# Fitting two helices to a TOPRIM domain

This site on a TOPRIM nucleotidyl transferase/hydrolase domain-containing protein mixes exposed phenylalanines and aliphatic side chains with acidic residues and backbone polar groups. A binder has to cover the greasy patches without stranding their polar neighbours away from water.

The target sequence: MVLSEGETEDQVLPLLFETYCGKTTFELGINFVAVNGSGAKYLPFLILAKDFDIPVFIFSDGESKTVQELKTNYEKVFGSVDLMSCNNITILNNTDFEGYLLEQNYTALIEHSIKLVNGENFIENWIERKNGTPLKPKKSARPPCTLCNQPIFESLLRDYSGDEGRKRAILEILDSSKPQYAKAIAESLLSLTADELPQKLKDLFQQITTGIGYESLTNTTSDS

The starting design, a 63-residue minibinder with two helices: SQREIEKLIYEAAELLVAAHEAEENGKSPETARRLRQEAREILEEIREYFRRQAERQRRRRRR

Predicted complex (target, then binder):
């Protein structure tokens, strides 16, 4: 049983795994389950796995709150552990799945997916409209005003210039409506070869195949 | 479908949470045992569905 959190993961993981293995999830007897929320929603499925002695694998978002909830609930069922040393748990780098893809330089894939949903010029028009607009003011490190004794606040402007600026724009676009893009991102990921897959997906799939003993079975799968 | 299988897994998981709650709240062992048996029956139904789908896909490959 493989547990994950997002709508994109729910759509893509079973299909990518079947491509990676060359067998269907039905032939391997593997269930992919989206828990759809915080790490606290893992608990019922962890109880299920323990009570029926079902191998469980976890592909978790990396935000600190999510990881702490996962740790708490995992330890309720399986006892105290270091999650980072578990060979059945994959945790993203301090972000959700879409943020992880951008961090790993899948920016062109994400842009293509946004364009499929909103049209070819959407990202450029969004940047043109938003670039140079004010961000929420933040407190300056400068001392308080000598006249009114109030803290000094700094206003920053949105800057989407360069590759890093463009990634910030893409993150803001995705964060405004993640369900809208999930299907397009999933379809774009399905065009990748095994070598093109993000490392955390390769790690997950290797953990699954090792854990179920698929590698100890023959690789000549046409043994009918 | 995958969504139908996920719903069955959710149902089995909820039955087991209820079984653990029944034990913690001092309810009869019969209640907890019954809830676990219902969850087991759901998992057996899923396993049977998977076996049928795997056989169906092996037949398609031989065509």
């Amino acid at each position: 049983m493989v547990l994950s959190e997002g709508e994109t993961e729910d759509q893509v993981l079973p299909l990518l795994f079947e491509t990676y293995c060359g067998k269907t999830t039905f032939e391997l007897g593997i269930n992919f389950v989206a828990v759809n929320g915080s790490g606290a929603k893992y608990l019922p499925f962890l109880i299920l796995a323990k009570d029926f002695d079902i191998p469980v694998f976890i592909f978790s978002d990396g935000e600190s709150k999510t990881v702490q909830e996962l740790k708490t609930n995992y330890e309720k069922v399986f006892g105290s552990v270091d999650l980072m040393s578990c060979n059945n748990i994959t945790i993203l780098n301090n972000t959700d799945f879409e943020g992880y893809l951008l961090e790993q330089n899948y920016t062109a894939l994400i842009e293509h997916s946004i364009k499929l949903v909103n049209g070819e010029n959407f990202i450029e028009n969004w940047i043109e409209r938003k670039n140079g607009t004010p961000l929420k003011p933040k407190k300056s490190a400068r001392p308080p005003c000598t006249l009114c004794n109030q803290p000094i606040f700094e206003s920053l402007l949105r800057d989407y210039s360069g590759d890093e600026g463009r990634k910030r724009a893409i993150l803001e676009i995705l964060d405004s409506s993640k369900p809208q893009y999930a299907k397009a991102i999933a379809e774009s990921l399905l065009s990748l070869t095994a070598d093109e897959l993000p490392q955390k997906l390769k790690d997950l799939f290797q953990q699954i195949t090792t854990g179920i003993g698929y590698e100890s079975l023959t690789n000549t799968t046409s043994d009918s | 479908s995958q969504r139908e299988i996920e719903k069955l897994i959710y149902e089995a998981a909820e039955l087991l949470v209820a079984a653990h709650e029944a034990e913690e709240n001092g309810k009869s062992p019969e209640t907890a045992r019954r809830l676990r048996q219902e969850a087991r029956e759901i998992l057996e139904e899923i396993r049977e569905y998977f076996r049928r789908q795997a056989e169906r896909q092996r037949r398609r490959r031989r065509r």

All structures and effects here come from computation rather than experiment. Each round applies three changes to the working design, the best binder so far, which makes individual contributions hard to separate.

## Round 1: A12K, R36E, F50L

A12 grazes the target's L48, R36 forms a salt bridge with its D51, and F50 lies against its F26, G29, I30 and N31. With these changes, the design is predicted to be a far weaker binder. No reliable binding arrangement emerges. Turning a salt bridge into two facing acids is one plausible cause.

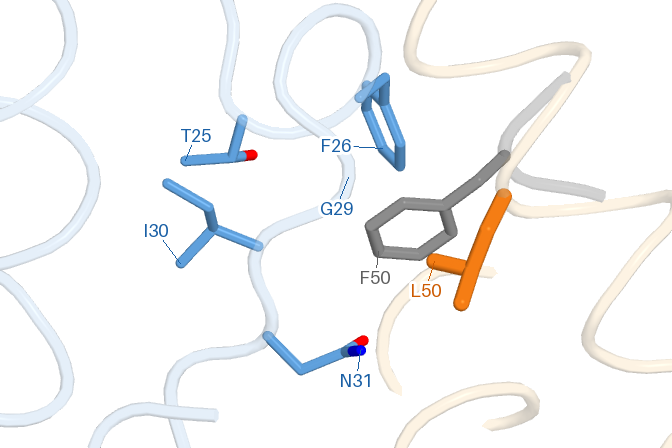
F50L laid onto the earlier design's pose near target F26 and N31, with the old side chain gray, the new one orange and target residues blue. In every panel, a dashed line is a polar contact in that particular model; the text follows the consensus of the predictions, so the two can differ.

## Round 2: A39G, Y49F, Q57N

A39 touches target F52, Y49 touches target F26, and Q57 hydrogen-bonds to target T24. When these changes are applied, binding should weaken sharply. The model cannot place the binder confidently. Glycine may destabilize the second helix, and asparagine may fall short of T24.

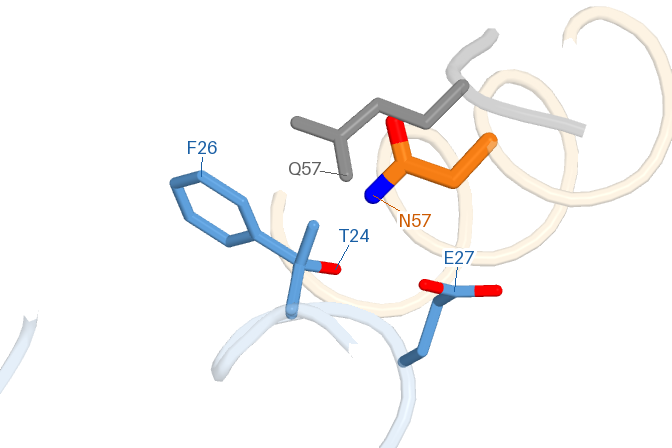
Q57N laid onto the earlier design's pose, near target T24, F26 and E27.

## Round 3: R40E, Q53E, A54F

On the target, R40 meets F52, Q53 meets F26, and A54 meets both F26 and E27. The trio would seem to leave predicted affinity lower. Both glutamates keep their contacts, while F54 touches only E27. Added negative charge may suit this acidic surface poorly.

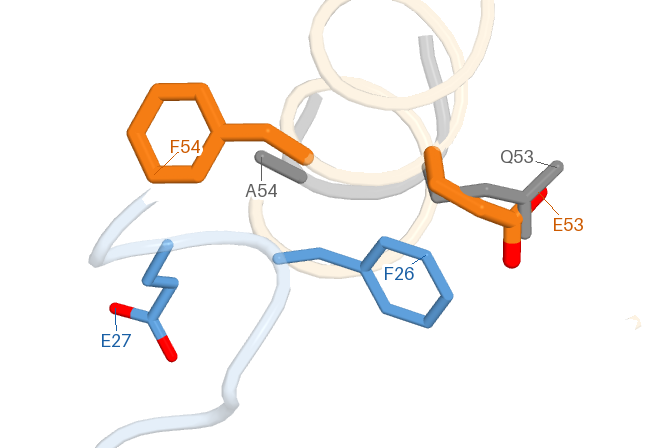
A54F and Q53E beside target F26 and E27.

## Round 4: E6P, Q57M, R62K

E6 rests on target V33 and hydrogen-bonds to the backbone of target A34, close to the like-charged D10. Q57 bonds to target T24, and R62 has no lasting partner. According to the model, the combination likely diminishes binding greatly. P6 loses its contacts and M57 shifts to target E27. Proline, lacking an amide hydrogen, may distort the first helix.

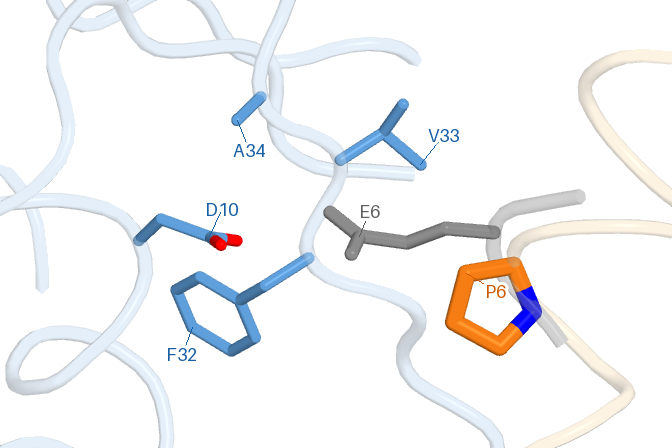
E6P near target D10, V33 and A34.

## Round 5: Q2Y, E11R, Q57I

Q2 hydrogen-bonds to target D10 and Q57 to target T24, while E11 makes no steady contact. This variant is predicted to be a stronger binder, and it becomes the working design.

Y2 hydrogen-bonds to the target's E18 and T25 and leans on its F26. I57 touches the target's T24 and F26, and R11 remains free. Tyrosine plausibly suits this mixed surface by offering both a ring and a hydroxyl, though the gain belongs to all three changes together.

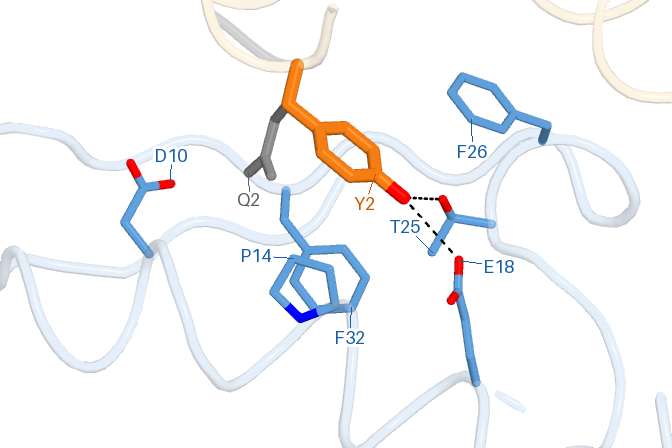
Q2Y among target D10, E18, T25 and F26.

## Round 6: F50I, Q53D, R61E

F50 spans target F26, G29, I30 and N31. Q53 also touches F26, and R61 pairs with target E27. With these changes, binding is expected to weaken greatly. I50 and D53 touch only F26, and E61 disengages. Reversing the charge beside E27 is a likely cost.

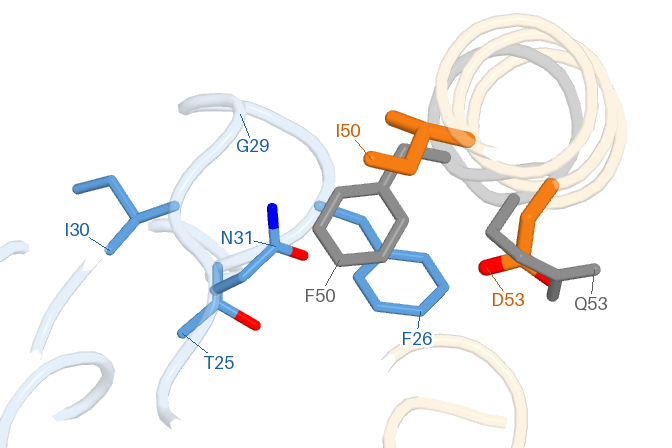
F50I and Q53D near target F26, G29 and N31.

## Round 7: I5S, A39T, I57F

I5 brushes target N31, A39 touches target F52, and I57 touches target T24 and F26. Predicted affinity seems to stay about where it was, so the working design stands. Each replacement keeps the same partners, suggesting some freedom of side-chain shape at these positions.

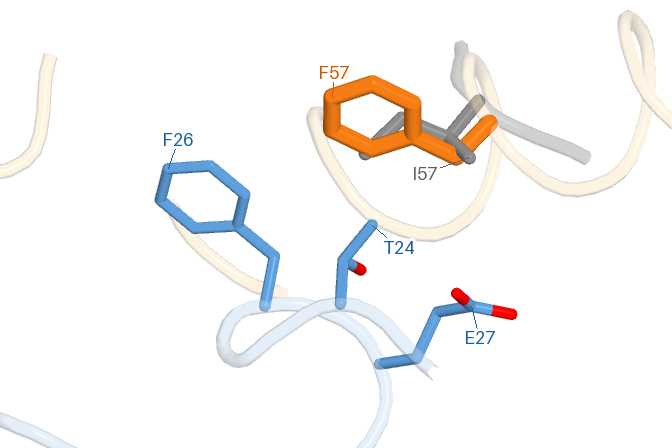
I57F beside target T24 and F26.

## Round 8: R36N, F50K, A54F

R36 pairs with target D51, F50 covers the target's F26 and the loop after it, and A54 touches target E27. The model says these changes likely diminish binding. K50 hydrogen-bonds to target N31 and the G29 backbone, but N36 forfeits the salt bridge. F54 gains no new partner, and its bulk may be unhelpful, as in round 3.

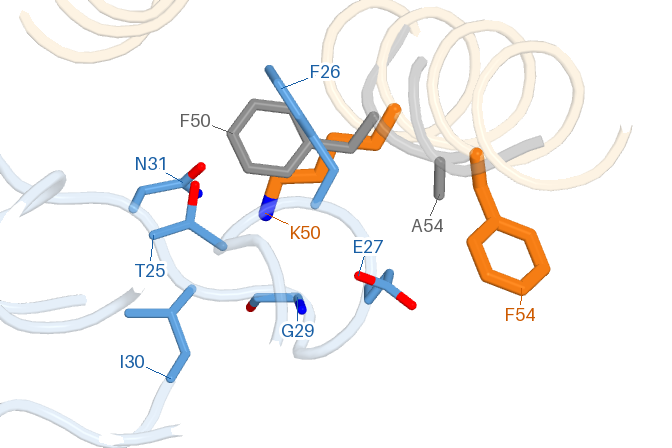
F50K and A54F near target F26, E27, G29 and N31.

## Round 9: R36H, A39F, A54N

The old residues contact the target's D51, F52 and E27, respectively. This variant is predicted to be a much weaker binder, with no dependable docked structure. Phenylalanine may crowd a spot that accepts alanine or threonine, and histidine is an unreliable salt-bridge partner.

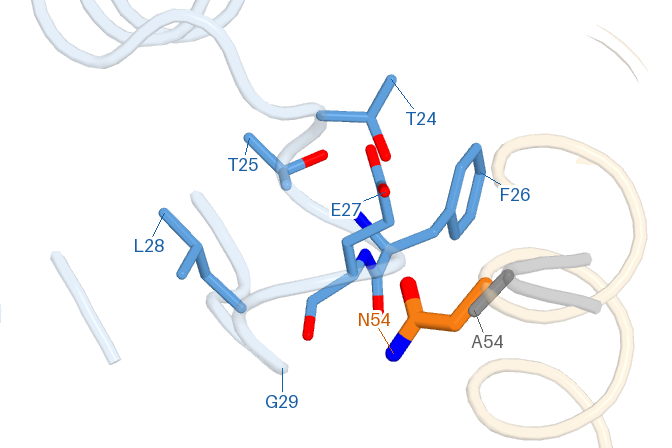
A54N laid onto the earlier design's pose, near target F26 and E27.

## Round 10: I46V, F50W, I57L

I46 skims target N31, F50 covers target F26 and G29 through N31, and I57 meets target T24 and F26. When these changes go in, binding should weaken. W50 hydrogen-bonds to N31 but loses G29 and I30, while L57 trades T24 for target E27. The binder's Y2 and Y49 both leave F26, perhaps disturbed by the larger ring.

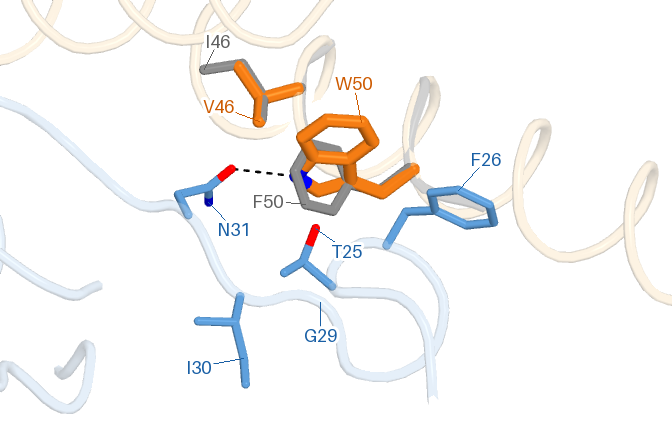
F50W and I46V near target F26 and N31.

## Round 11: R3S, Y10E, A13L

R3 lightly touches target D10. Y10 lies on target V33 and F45 and bonds to the A34 backbone, while A13 nestles against target P44, F45 and L48. Predicted affinity appears far lower, and the binder's placement becomes uncertain. Glutamate probably suits this greasy patch badly, and leucine may not fit in alanine's space.

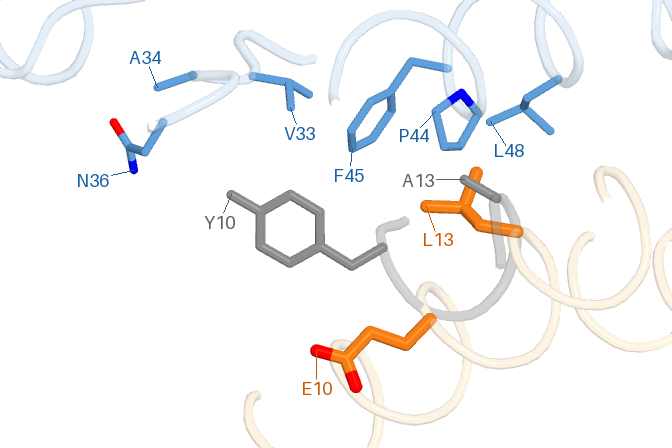
A13L and Y10E near target V33, P44, F45 and L48.

## Round 12: A13E, H20Y, Y49P

A13 faces target P44, F45 and L48. H20 touches target I47 and hydrogen-bonds to its D51, and Y49 meets target F26. From what the model says, binding likely falls steeply. No trustworthy complex results. Burying a charge at position 13 or putting proline inside the second helix could each explain this.

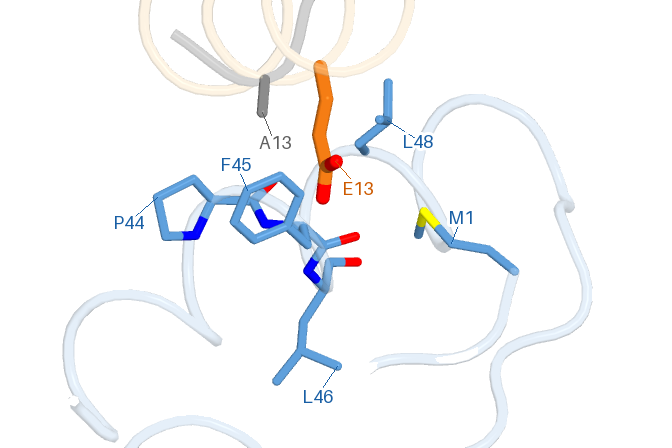
A13E laid onto the earlier design's pose, near target P44, F45 and L48.

## Round 13: E6I, H20T, R61Q

E6 bonds to the target's A34 backbone, H20 to its D51, and R61 pairs with its E27. The variant is predicted to be a far weaker binder. I6 only grazes target F32 and V33, T20 and Q61 disengage, and the binder's Y2 loses its previous partners. Shedding so many polar links probably adds up.

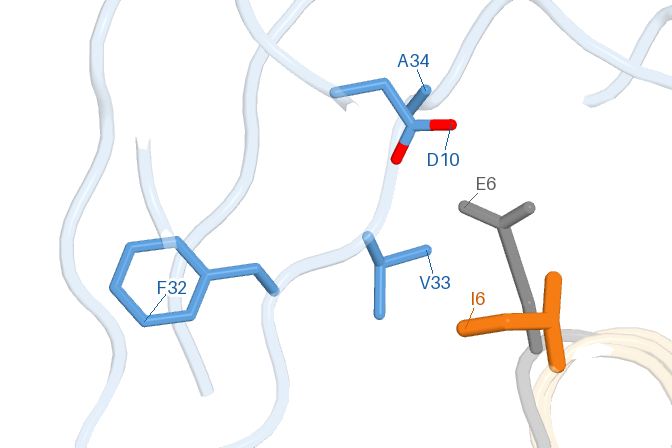
E6I near target F32, V33 and A34.

## Round 14: E6T, Y10V, F50A

E6 and Y10 both touch target V33 and bond to the A34 backbone. Y10 also meets target F45, and F50 covers target F26 and G29 through N31. With these changes, binding should persist roughly unchanged, and the working design stays.

T6 makes only glancing contact, V10 keeps F45, and A50 keeps F26. The contacts don't explain why such losses cost so little, but neither ring nor either backbone bond appears essential.

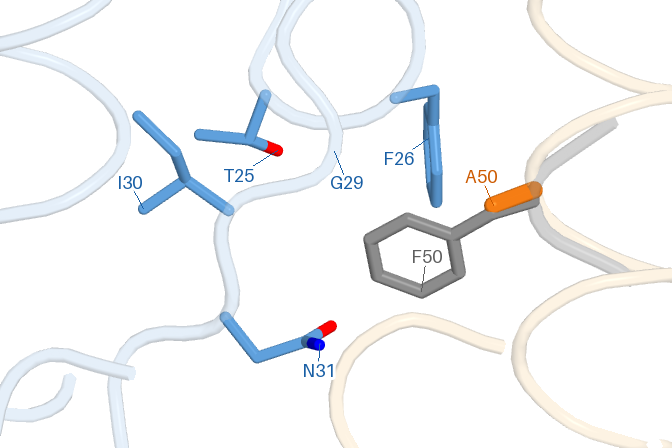
F50A near target F26, G29 and N31.

## Round 15: Y10F, Y49V, I57V

Y10 contacts target V33, F45 and A34. Y49 and I57 both touch target F26, and I57 also reaches target T24. These changes would seem to lower predicted affinity. F10 loses the A34 bond, and both valines miss F26. Since round 14 tolerates losing that bond, the shortened side chains on the second helix are likelier causes.

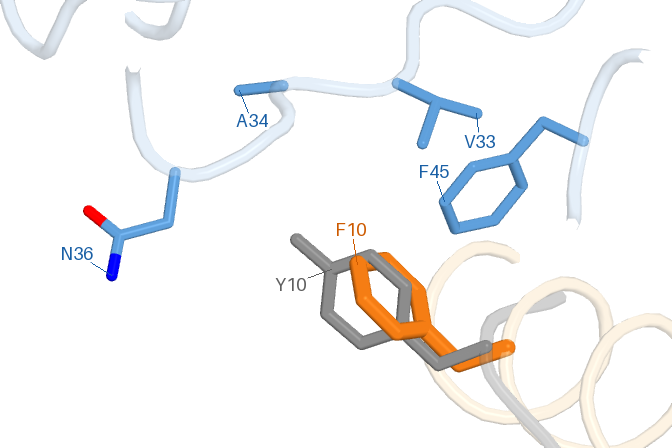
Y10F beside target V33, A34 and F45.

## Round 16: Y10V, H20D, R40Y

Y10 sits on target V33 and F45, H20 bonds to target D51, and R40 rests against target F52. In the model, this set likely diminishes binding severely. No convincing arrangement is found. Y10V is tolerated in round 14, so suspicion falls on the other two, especially an aspartate facing D51.

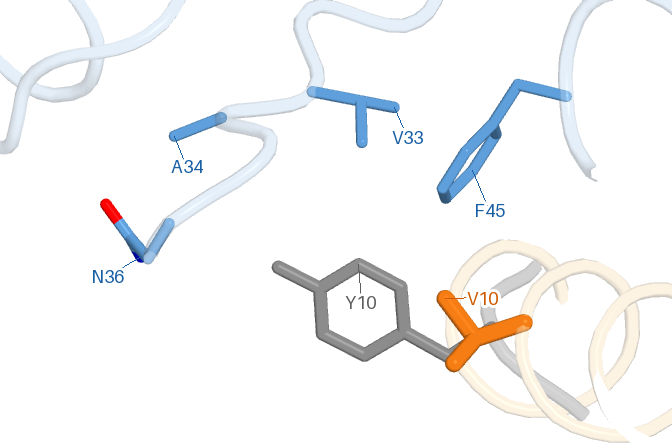
Y10V near target V33, A34 and F45.

## Round 17: L16A, H20R, F50Q

L16 touches the target's I47, L48, D51 and F52. H20 touches I47 and bonds to D51, and F50 covers target F26 and G29 through N31. This variant is a stronger binder in the prediction and becomes the working design.

A16 keeps only L48, while R20 retains I47 and forms a salt bridge with D51. Q50 touches F26 and G29 and hydrogen-bonds to N31. The smaller alanine may make room for arginine to reach the acid. K50 and W50 also bond to N31 in weaker-ranked variants, so that bond alone guarantees nothing.

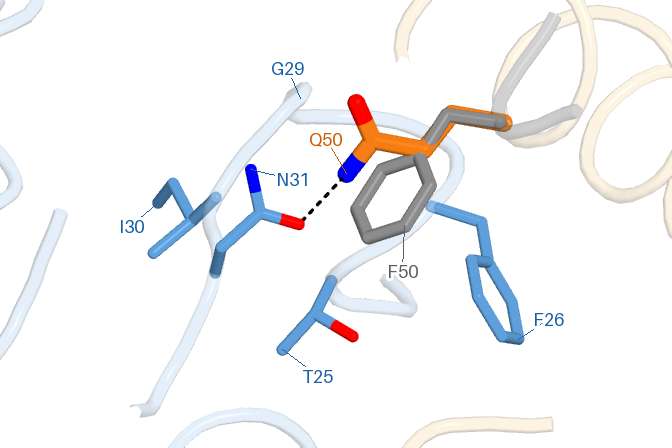
F50Q beside target F26, G29 and N31.

## Round 18: Y10F, V17L, R58K

Y10 contacts target V33, F45 and A34, V17 touches target P44, and R58 brushes target E27. When these changes are applied, binding should stay about the same, so they are not kept. F10 retains V33 and F45 without the A34 bond, L17 adds target I47, and K58 still brushes E27. The tyrosine hydroxyl again looks dispensable.

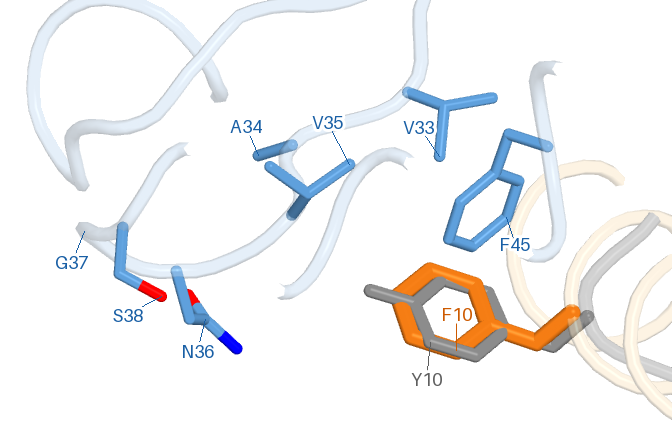
Y10F beside target V33, A34 and F45.

## What this target wants

The best design is the round 17 variant, carrying Q2Y, E11R, L16A, H20R, F50Q and Q57I. It is predicted to bind far better than the start, with a confidently modelled interface.

The final sequence: SYREIEKLIYRAAELAVAAREAEENGKSPETARRLRQEAREILEEIREYQRRQAERIRRRRRR

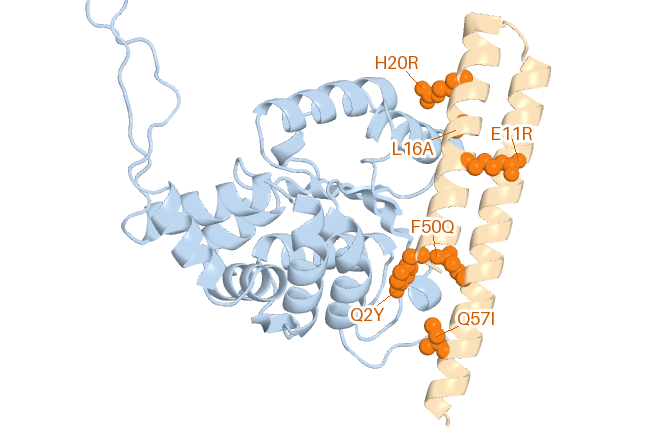
The whole final complex, with the target pale blue, the binder pale orange and side chains that differ from the start as orange spheres.

The predictions favor a nonpolar face on the first helix. Binder I9, Y10, A13, A16 and V17 cover the target's V33, P44, F45 and L48. Position 10 accepts several hydrophobic side chains, while 13 seems best kept small. On the second helix, a compact residue at 39 joins R36, R40 and L43 around target F52.

Target F26 gathers binder Y2, I5, Y49, Q50 and Q53. Here the predictions favor tyrosine at 2, which also bonds to target E18, a large side chain at 49, and glutamine at 50, although alanine is tolerated there. Isoleucine or phenylalanine at 57 covers target T24.

At the edges, they favor arginines at 20 and 61, paired with target D51 and E27. They disfavor acids facing those residues, bulk at 13, 39 or 54, and proline or glycine within the helices, though each of these lessons comes from changes made in groups.